Student: The target is a DUF1508 domain-containing protein from Methylobacterium, with this sequence: MHFQIRQDGDRWSWVLLGEADETIAESDQTFPSAAQASAAALAFAHLVARAGKSLTVTPSGTLPGTLL

The starting binder is an antibody Fv: VH: EVQLVESGGGLVQPGGSLRLSCVASGLLSPYYVESWVRQAPGKGLEWVSAIWSRIGQTYYSDSVKGRFTISRDSSMNTLYLQMDSLRVEDTAVYFCARQDLDIEGGGVDYYPYFEYWGQGTLVTVSS VL: QSVVTQPPSVSAAPGQKVTISCSGGSFNIGRFSVSWYQQLPGTAPKLLIYDNNKRPSGIPDRFSGSKSGTSATLDITGLQTGDEADYYCGTEGPGDSFFVFGGGTKLTVL

Backbone model:
Amino acid sequence: MHFQIRQDGDRWSWVLLGEADETIAESDQTFPSAAQASAAALAFAHLVARAGKSLTVTPSGTLPGTLL
Amino acid sequence: EVQLVESGGGLVQPGGSLRLSCVASGLLSPYYVESWVRQAPGKGLEWVSAIWSRIGQTYYSDSVKGRFTISRDSSMNTLYLQMDSLRVEDTAVYFCARQDLDIEGGGVDYYPYFEYWGQGTLVTVSS
Amino acid sequence: QSVVTQPPSVSAAPGQKVTISCSGGSFNIGRFSVSWYQQLPGTAPKLLIYDNNKRPSGIPDRFSGSKSGTSATLDITGLQTGDEADYYCGTEGPGDSFFVFGGGTKLTVL
């Protein structure tokens, strides 16, 4: 799995891709820069790591990213 | 706090290659951005490249895209800059710089700056 | 030419105040926070100000920063001979440009 930072016009977003490049998750907002999208991706990775220790997953879109 | 030590500078001919290293030590967070910043003799600071921890995202200035590669060995806390197809205008002191991130804020309103700096390593590209 | 500009030099006497300007545009300083760096002769840069006006630990309050619109300023009061250095502002650039520095300002203390 790996993150990809994408540009659409003057806005940026992140996507988490699986081994077959299938979309696993994506940002639910856009950012004014590639650096801010990267920070948001890192924050999402941190939240997922913390959630994995608790084994509590909520499939609603209340996190910075949305699981698909 | 955090200490950064660069190495690998030297004299190289145009078209040559060189790899710089930067070893980080001290109170290290797993959430950071590390950069290379260069300064040509008698000139100002120029950001060169950055790499994000964990996600591995990289960025390059237009002046070095396709010629330089930033990478990191997290087990050794070492940042690298592979410099290929070197030009005379790449002559500079190369600094390693780092920003530790407060990730508890969820990454919102992130702005880059350089919190820690090494002392630099000189690269001279000359015939 | 840097897209973020600073005066090439400023000077003032010991004990006086100096203001260093940093001028950019709507796609850099107008959008993003400004940081300031001091580079003493023959040394590495040091962070003075981040997030427009915040001081890291160990930076005295005679260094202060501000930002308005597409411009930022660094104020240094109570000038000391040890403040003689080059000063750089910097901010995030447009697009995927991670960071851009101003051209630098040489401070001379006379």

Where do they meet?

Tutor: Mainly along a small-residue-rich target helix, from Ala34 to Ala49, with the preceding Pro32 and Ser33 and the strand residues Phe3, Ile5 and Trp12. Binder residues carry H: for heavy or L: for light, numbered sequentially along each chain; target residues have no prefix. Every structure and binding verdict here comes from computation, not experiment. Each trial is compared with the parent, the best design so far.

Student: What happens with L:glutamate 92 to aspartate, in CDR-L3?

Tutor: Predicted affinity falls sharply. L:Glu92 hydrogen-bonds to Ser33, whereas the variant cannot be placed reliably on the target. Aspartate keeps the charge but is a carbon shorter, so reach may be what matters.

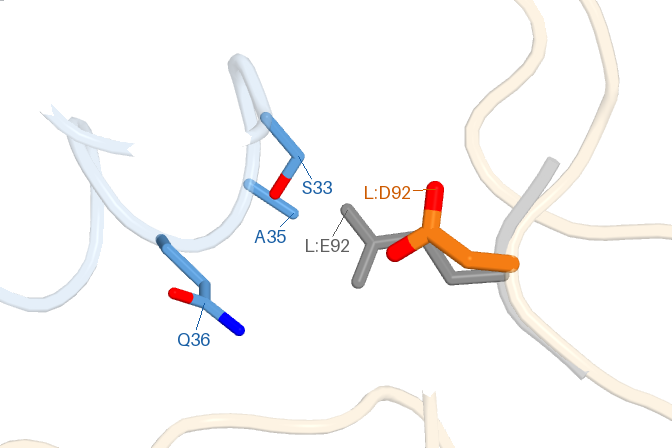
L:glutamate 92 to aspartate, overlaid on the parent's pose near Ser33, Ala35 and Gln36, with the old side chain gray, the new one orange and target residues blue. These views use one predicted model apiece and draw its polar contacts as dashes; the discussion ignores those that don't recur across predictions.

Student: What about H:tryptophan 52 to phenylalanine in CDR-H2, with H:proline 112 to phenylalanine in CDR-H3?

Tutor: The pair comes out ahead in the prediction and becomes the parent. H:Phe52 keeps tryptophan's contacts with Ala35, Ser38 and Ala39 but loses Leu42. H:Phe112 rests against Ala35, Gln36 and Ala39, where proline has no lasting contact, and L:Glu92 gains a hydrogen bond to Gln36. Flat rings plausibly suit a surface of small side chains, though neither replacement can be credited alone.

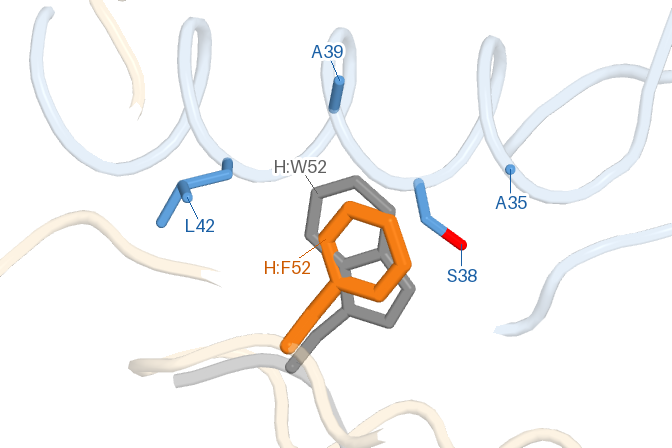
H:tryptophan 52 to phenylalanine, with Ala35, Ser38, Ala39 and Leu42.

Student: And H:phenylalanine 52 to glutamine, with H:glycine 106 to tryptophan in CDR-H3?

Tutor: That variant is far inferior by the score. H:Gln52 only grazes the patch the ring covers, and H:Trp106 finds no consistent partner, where glycine brushes Ala43. Contacts of H:Ile55 and H:Gln57 with the target's strand also disappear. Losing the ring is a likely cause, but the tryptophan may contribute.

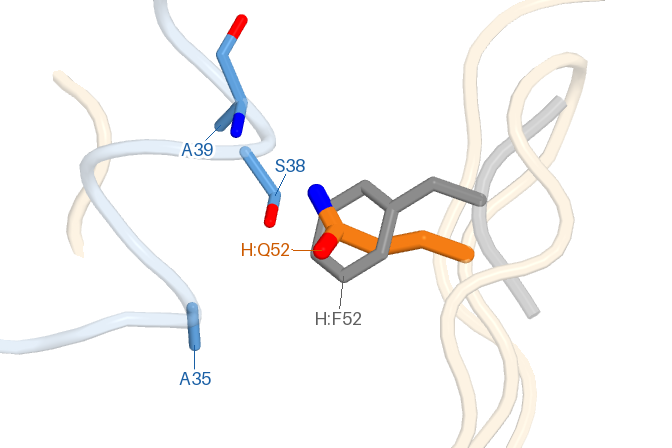
H:phenylalanine 52 to glutamine, with Ala35, Ser38 and Ala39.

Student: How does H:tyrosine 31 to aspartate, in CDR-H1, fare?

Tutor: Predicted affinity rises, and this replacement is carried forward. Like tyrosine, H:Asp31 touches Leu42 and His46 and hydrogen-bonds to the histidine. The gains lie nearby: H:Phe52 reaches Leu42, while H:Arg54 meets Ala45 and hydrogen-bonds to His46. The smaller, negative side chain may make room for the arginine and help position it.

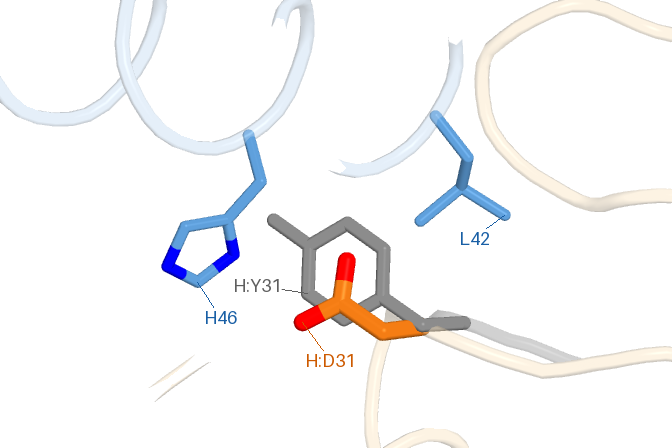
H:tyrosine 31 to aspartate, with Leu42 and His46.

Student: What does H:arginine 54 to leucine do in CDR-H2?

Tutor: It is expected to be a weaker binder. Leucine still lies against Leu42 and His46, but gives up Ala45 and cannot supply arginine's hydrogen bond to His46. This spot seems to favor a long side chain with a polar tip.

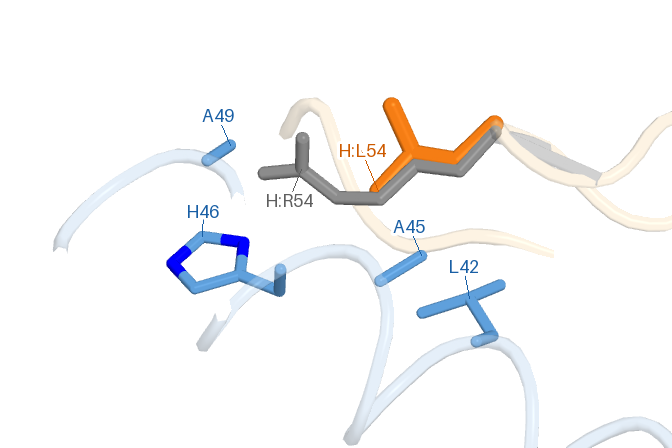
H:arginine 54 to leucine, with Leu42, Ala45, His46 and Ala49.

Student: And H:phenylalanine 52 to asparagine?

Tutor: It comes out far behind in the prediction. The parent's ring spans Ala35, Ser38, Ala39 and Leu42; with asparagine, no dependable binding arrangement emerges. A short amide is probably a poor cover for this largely nonpolar patch.

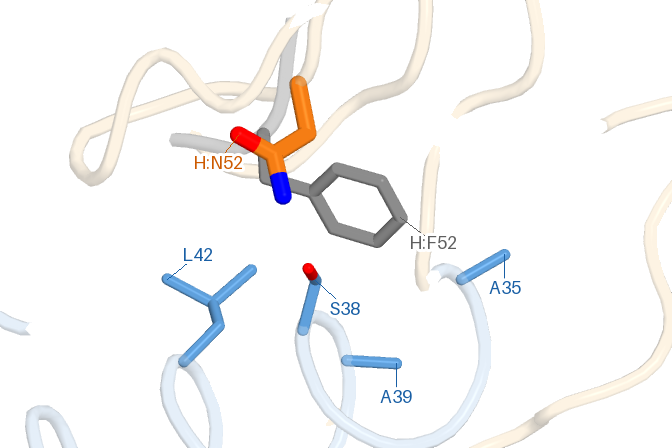
H:phenylalanine 52 to asparagine, with Ala35, Ser38, Ala39 and Leu42.

Student: What about H:glutamine 57 to leucine, also in CDR-H2?

Tutor: By the score, it is inferior to the parent. Leucine retains glutamine's contacts with Ile5 and Ser38 and adds Phe3. However, H:Ile55 trades Ser38 for Leu42, H:Leu101 leaves Leu42, and H:Tyr110 leaves Ala40. Those shifts may outweigh the added nonpolar contact, but the contacts give no clear explanation.

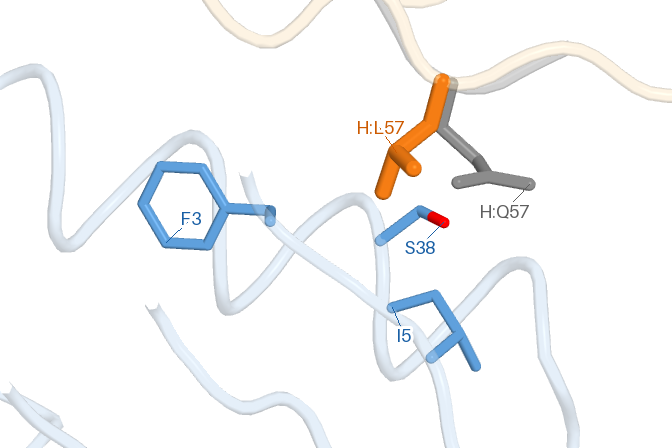
H:glutamine 57 to leucine, with Phe3, Ile5 and Ser38.

Student: Suppose we combine H:aspartate 31 to glycine with L:glycine 95 to aspartate, in CDR-L3?

Tutor: Predicted affinity falls steeply. In the parent, H:Asp31 hydrogen-bonds to His46 and L:Gly95 makes a backbone-to-backbone hydrogen bond with Ala34; the variant has no trustworthy pose. One replacement removes a bonding side chain and the other could crowd a close backbone approach, so either might be responsible.

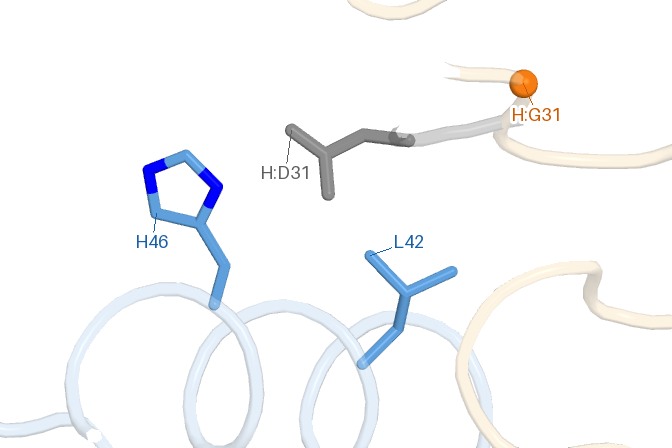
H:aspartate 31 to glycine, overlaid on the parent's pose near Leu42 and His46.

Student: How about H:tyrosine 59 to asparagine in CDR-H2, with H:phenylalanine 112 to methionine?

Tutor: Together they come out behind in the prediction. H:Tyr59 sits against Ala34 and hydrogen-bonds to its backbone and to Ser38, while asparagine scarcely reaches Ala34. H:Met112 keeps Ala35 but loses Gln36 and Ala39. Both positions cover less of the helix, which new CDR-H3 contacts with His46 and Leu47 apparently cannot offset.

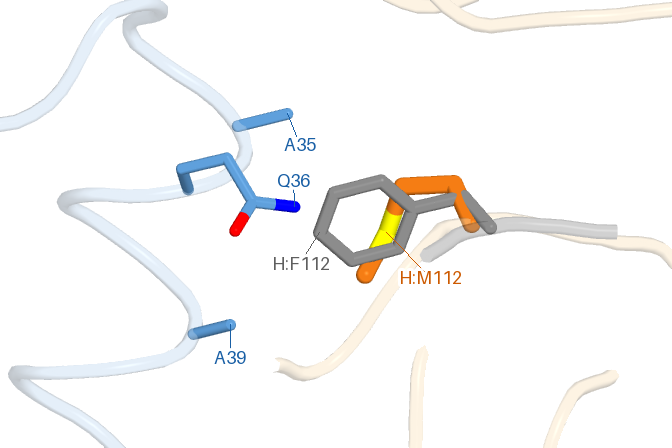
H:phenylalanine 112 to methionine, with Ala35, Gln36 and Ala39.

Student: And H:phenylalanine 52 to methionine?

Tutor: A much weaker binder is expected. Methionine holds on to Ser38, Ala39 and Leu42 but misses Ala35, and H:Arg54 loses Ala45 and His46, hydrogen bond included. Being hydrophobic seems insufficient here; a rigid ring may also steady the surrounding loop.

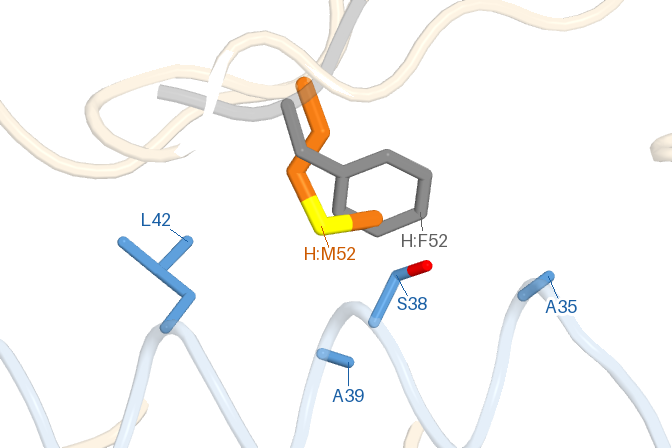
H:phenylalanine 52 to methionine, with Ala35, Ser38, Ala39 and Leu42.

Student: What comes of H:aspartate 31 to phenylalanine?

Tutor: It is markedly inferior by the score. The ring touches Leu42 and His46 but cannot make aspartate's hydrogen bond. H:Arg54 also loses its bond to His46, and H:Phe52 loses Leu42, although H:Glu104 gains a hydrogen bond to His46 and a salt bridge with Arg50. Since both tyrosine and aspartate bond to His46, a polar group appears valuable here.

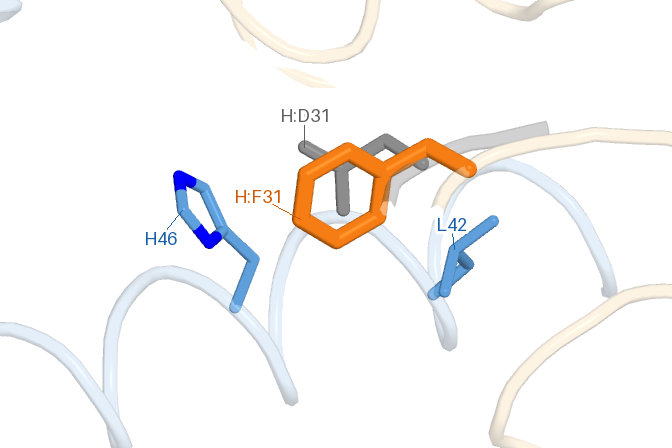
H:aspartate 31 to phenylalanine, with Leu42 and His46.

Student: What about H:glutamine 57 to glycine?

Tutor: There is a large fall in predicted affinity. Glutamine's contacts with Ile5 and Ser38 vanish, and glycine may also loosen the loop. H:Glu104 again picks up His46 and Arg50, without rescuing the design. With leucine also behind, glutamine's combination of length and polarity seems the best fit tried.

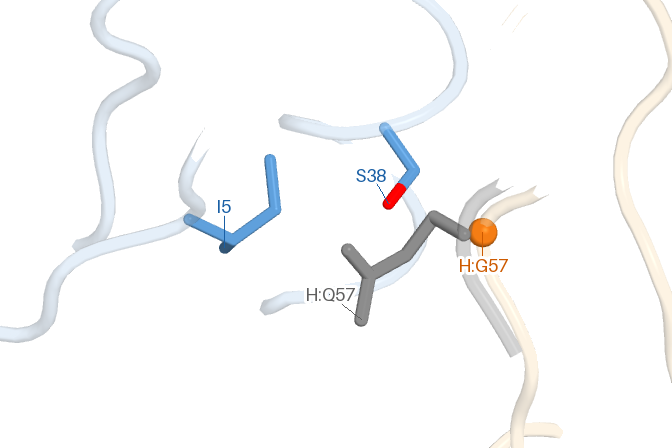
H:glutamine 57 to glycine, with Ile5 and Ser38.

Student: And H:isoleucine 103 to arginine, in CDR-H3?

Tutor: The variant is expected to bind more weakly. Isoleucine nestles against Leu42, Ala43 and His46, whereas arginine makes no stable contact with the target. A charged group probably prefers solvent to this mostly nonpolar patch.

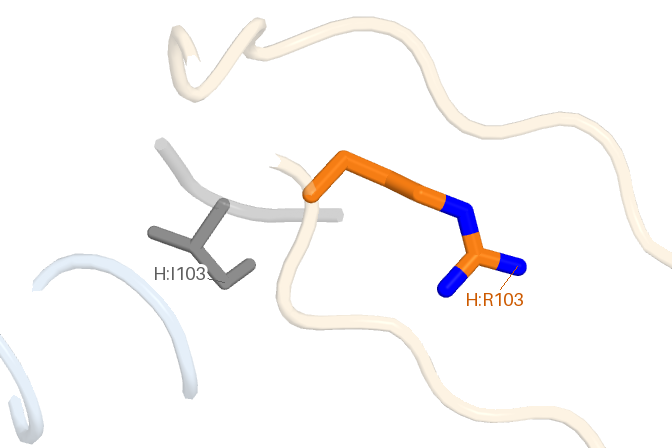
H:isoleucine 103 to arginine, with the parent overlaid on the new pose and no target residue near enough to draw.

Student: How does H:tyrosine 59 to isoleucine do?

Tutor: It lands behind the parent in the prediction. Isoleucine touches Ala34 and Ala35, but tyrosine's hydrogen bonds to Ser38 and the Ala34 backbone are gone, and L:Phe32 slips off Ser33. That suggests the hydroxyl, held out on its ring, supplies something nonpolar contact cannot.

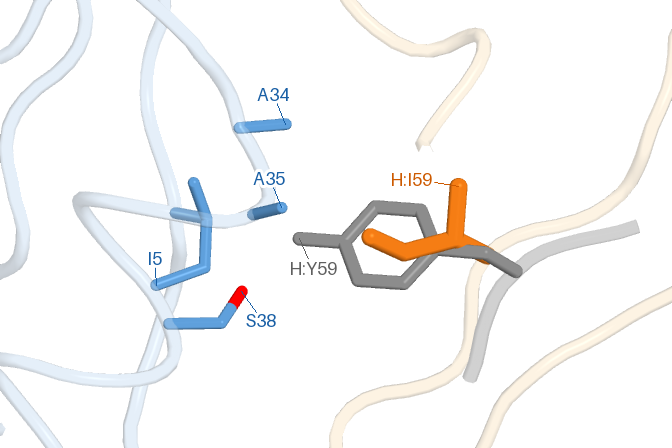
H:tyrosine 59 to isoleucine, with Ile5, Ala34, Ala35 and Ser38.

Student: What about H:aspartate 31 to leucine, with L:phenylalanine 32 to tryptophan in CDR-L1?

Tutor: Predicted affinity falls a long way. H:Leu31 touches Leu42 and His46 without aspartate's hydrogen bond, and H:Arg54 again loses His46. L:Trp32 keeps Pro32 but exchanges Ser33 for Gln36. The resemblance to H:Phe31 points toward position 31, though the tryptophan's effect cannot be separated.

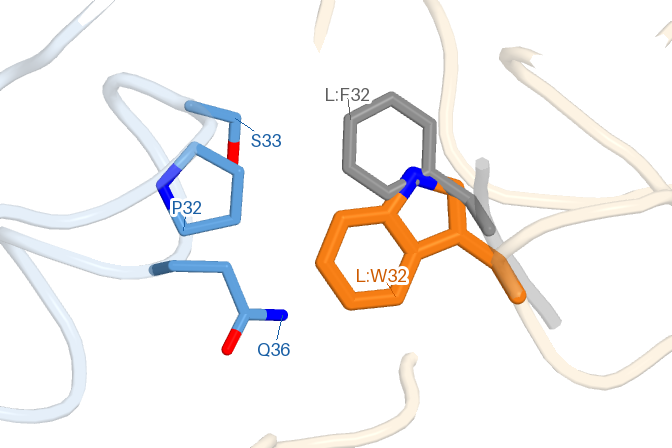
L:phenylalanine 32 to tryptophan, with Pro32, Ser33 and Gln36.

Student: And H:isoleucine 55 to threonine in CDR-H2, with H:isoleucine 103 to aspartate?

Tutor: This pair is inferior by the score. H:Thr55 keeps Phe3 and Ala41 but loses Ser38, while H:Gln57 gains a hydrogen bond to the Phe3 backbone. H:Asp103, like arginine, abandons Leu42, Ala43 and His46. Either charge seems ill suited there, but threonine may share the cost.

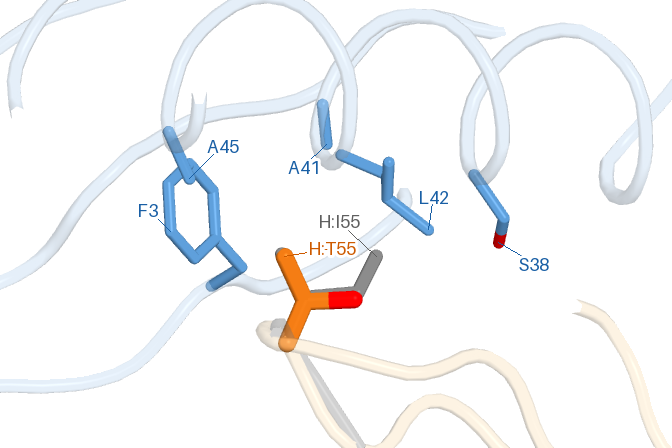
H:isoleucine 55 to threonine, with Phe3, Ser38, Ala41, Leu42 and Ala45.

Student: Which design is best overall?

Tutor: The one combining H:tyrosine 31 to aspartate, H:tryptophan 52 to phenylalanine and H:proline 112 to phenylalanine. It comes out far ahead of the start in the prediction, with a confidently modelled interface.

Its sequence is: VH: EVQLVESGGGLVQPGGSLRLSCVASGLLSPDYVESWVRQAPGKGLEWVSAIFSRIGQTYYSDSVKGRFTISRDSSMNTLYLQMDSLRVEDTAVYFCARQDLDIEGGGVDYYFYFEYWGQGTLVTVSS VL: QSVVTQPPSVSAAPGQKVTISCSGGSFNIGRFSVSWYQQLPGTAPKLLIYDNNKRPSGIPDRFSGSKSGTSATLDITGLQTGDEADYYCGTEGPGDSFFVFGGGTKLTVL

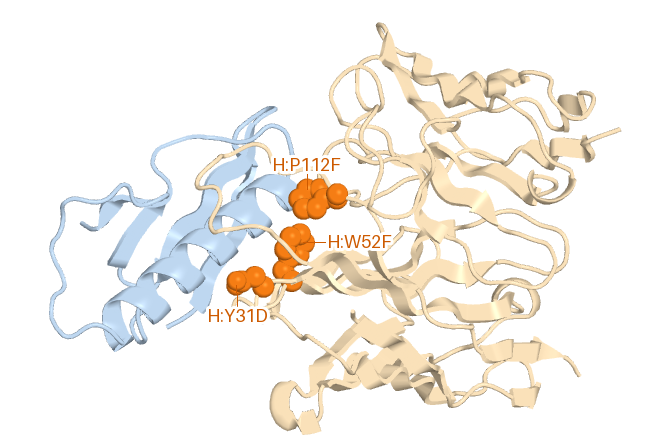
The whole final complex, with the target pale blue, the binder pale orange and side chains that differ from the start as orange spheres.

Student: So what does this target want from a binder?

Tutor: The predictions favor aromatic rings over the helix's small residues, with H:Phe52 and H:Phe112 around Ala35 and Ala39. They favor nonpolar H:Ile103 beside Leu42 and Ala43, and H:Gln57 reaching Ile5, next to H:Ile55 on Phe3. Around that core, they favor well-placed hydrogen bonds: H:Asp31 and H:Arg54 to His46, H:Tyr59 to Ala34 and Ser38, and full-length L:Glu92 to Ser33 and Gln36. Keeping L:Gly95 and L:Phe32 is prudent, though neither is varied alone.

They disfavor nonaromatic side chains at H:52, charge at H:103, shortening H:57 or L:92, and purely hydrophobic replacements at H:31, H:54, H:57 or H:59. An extra contact or salt bridge is no guarantee of higher predicted affinity when existing contacts are lost.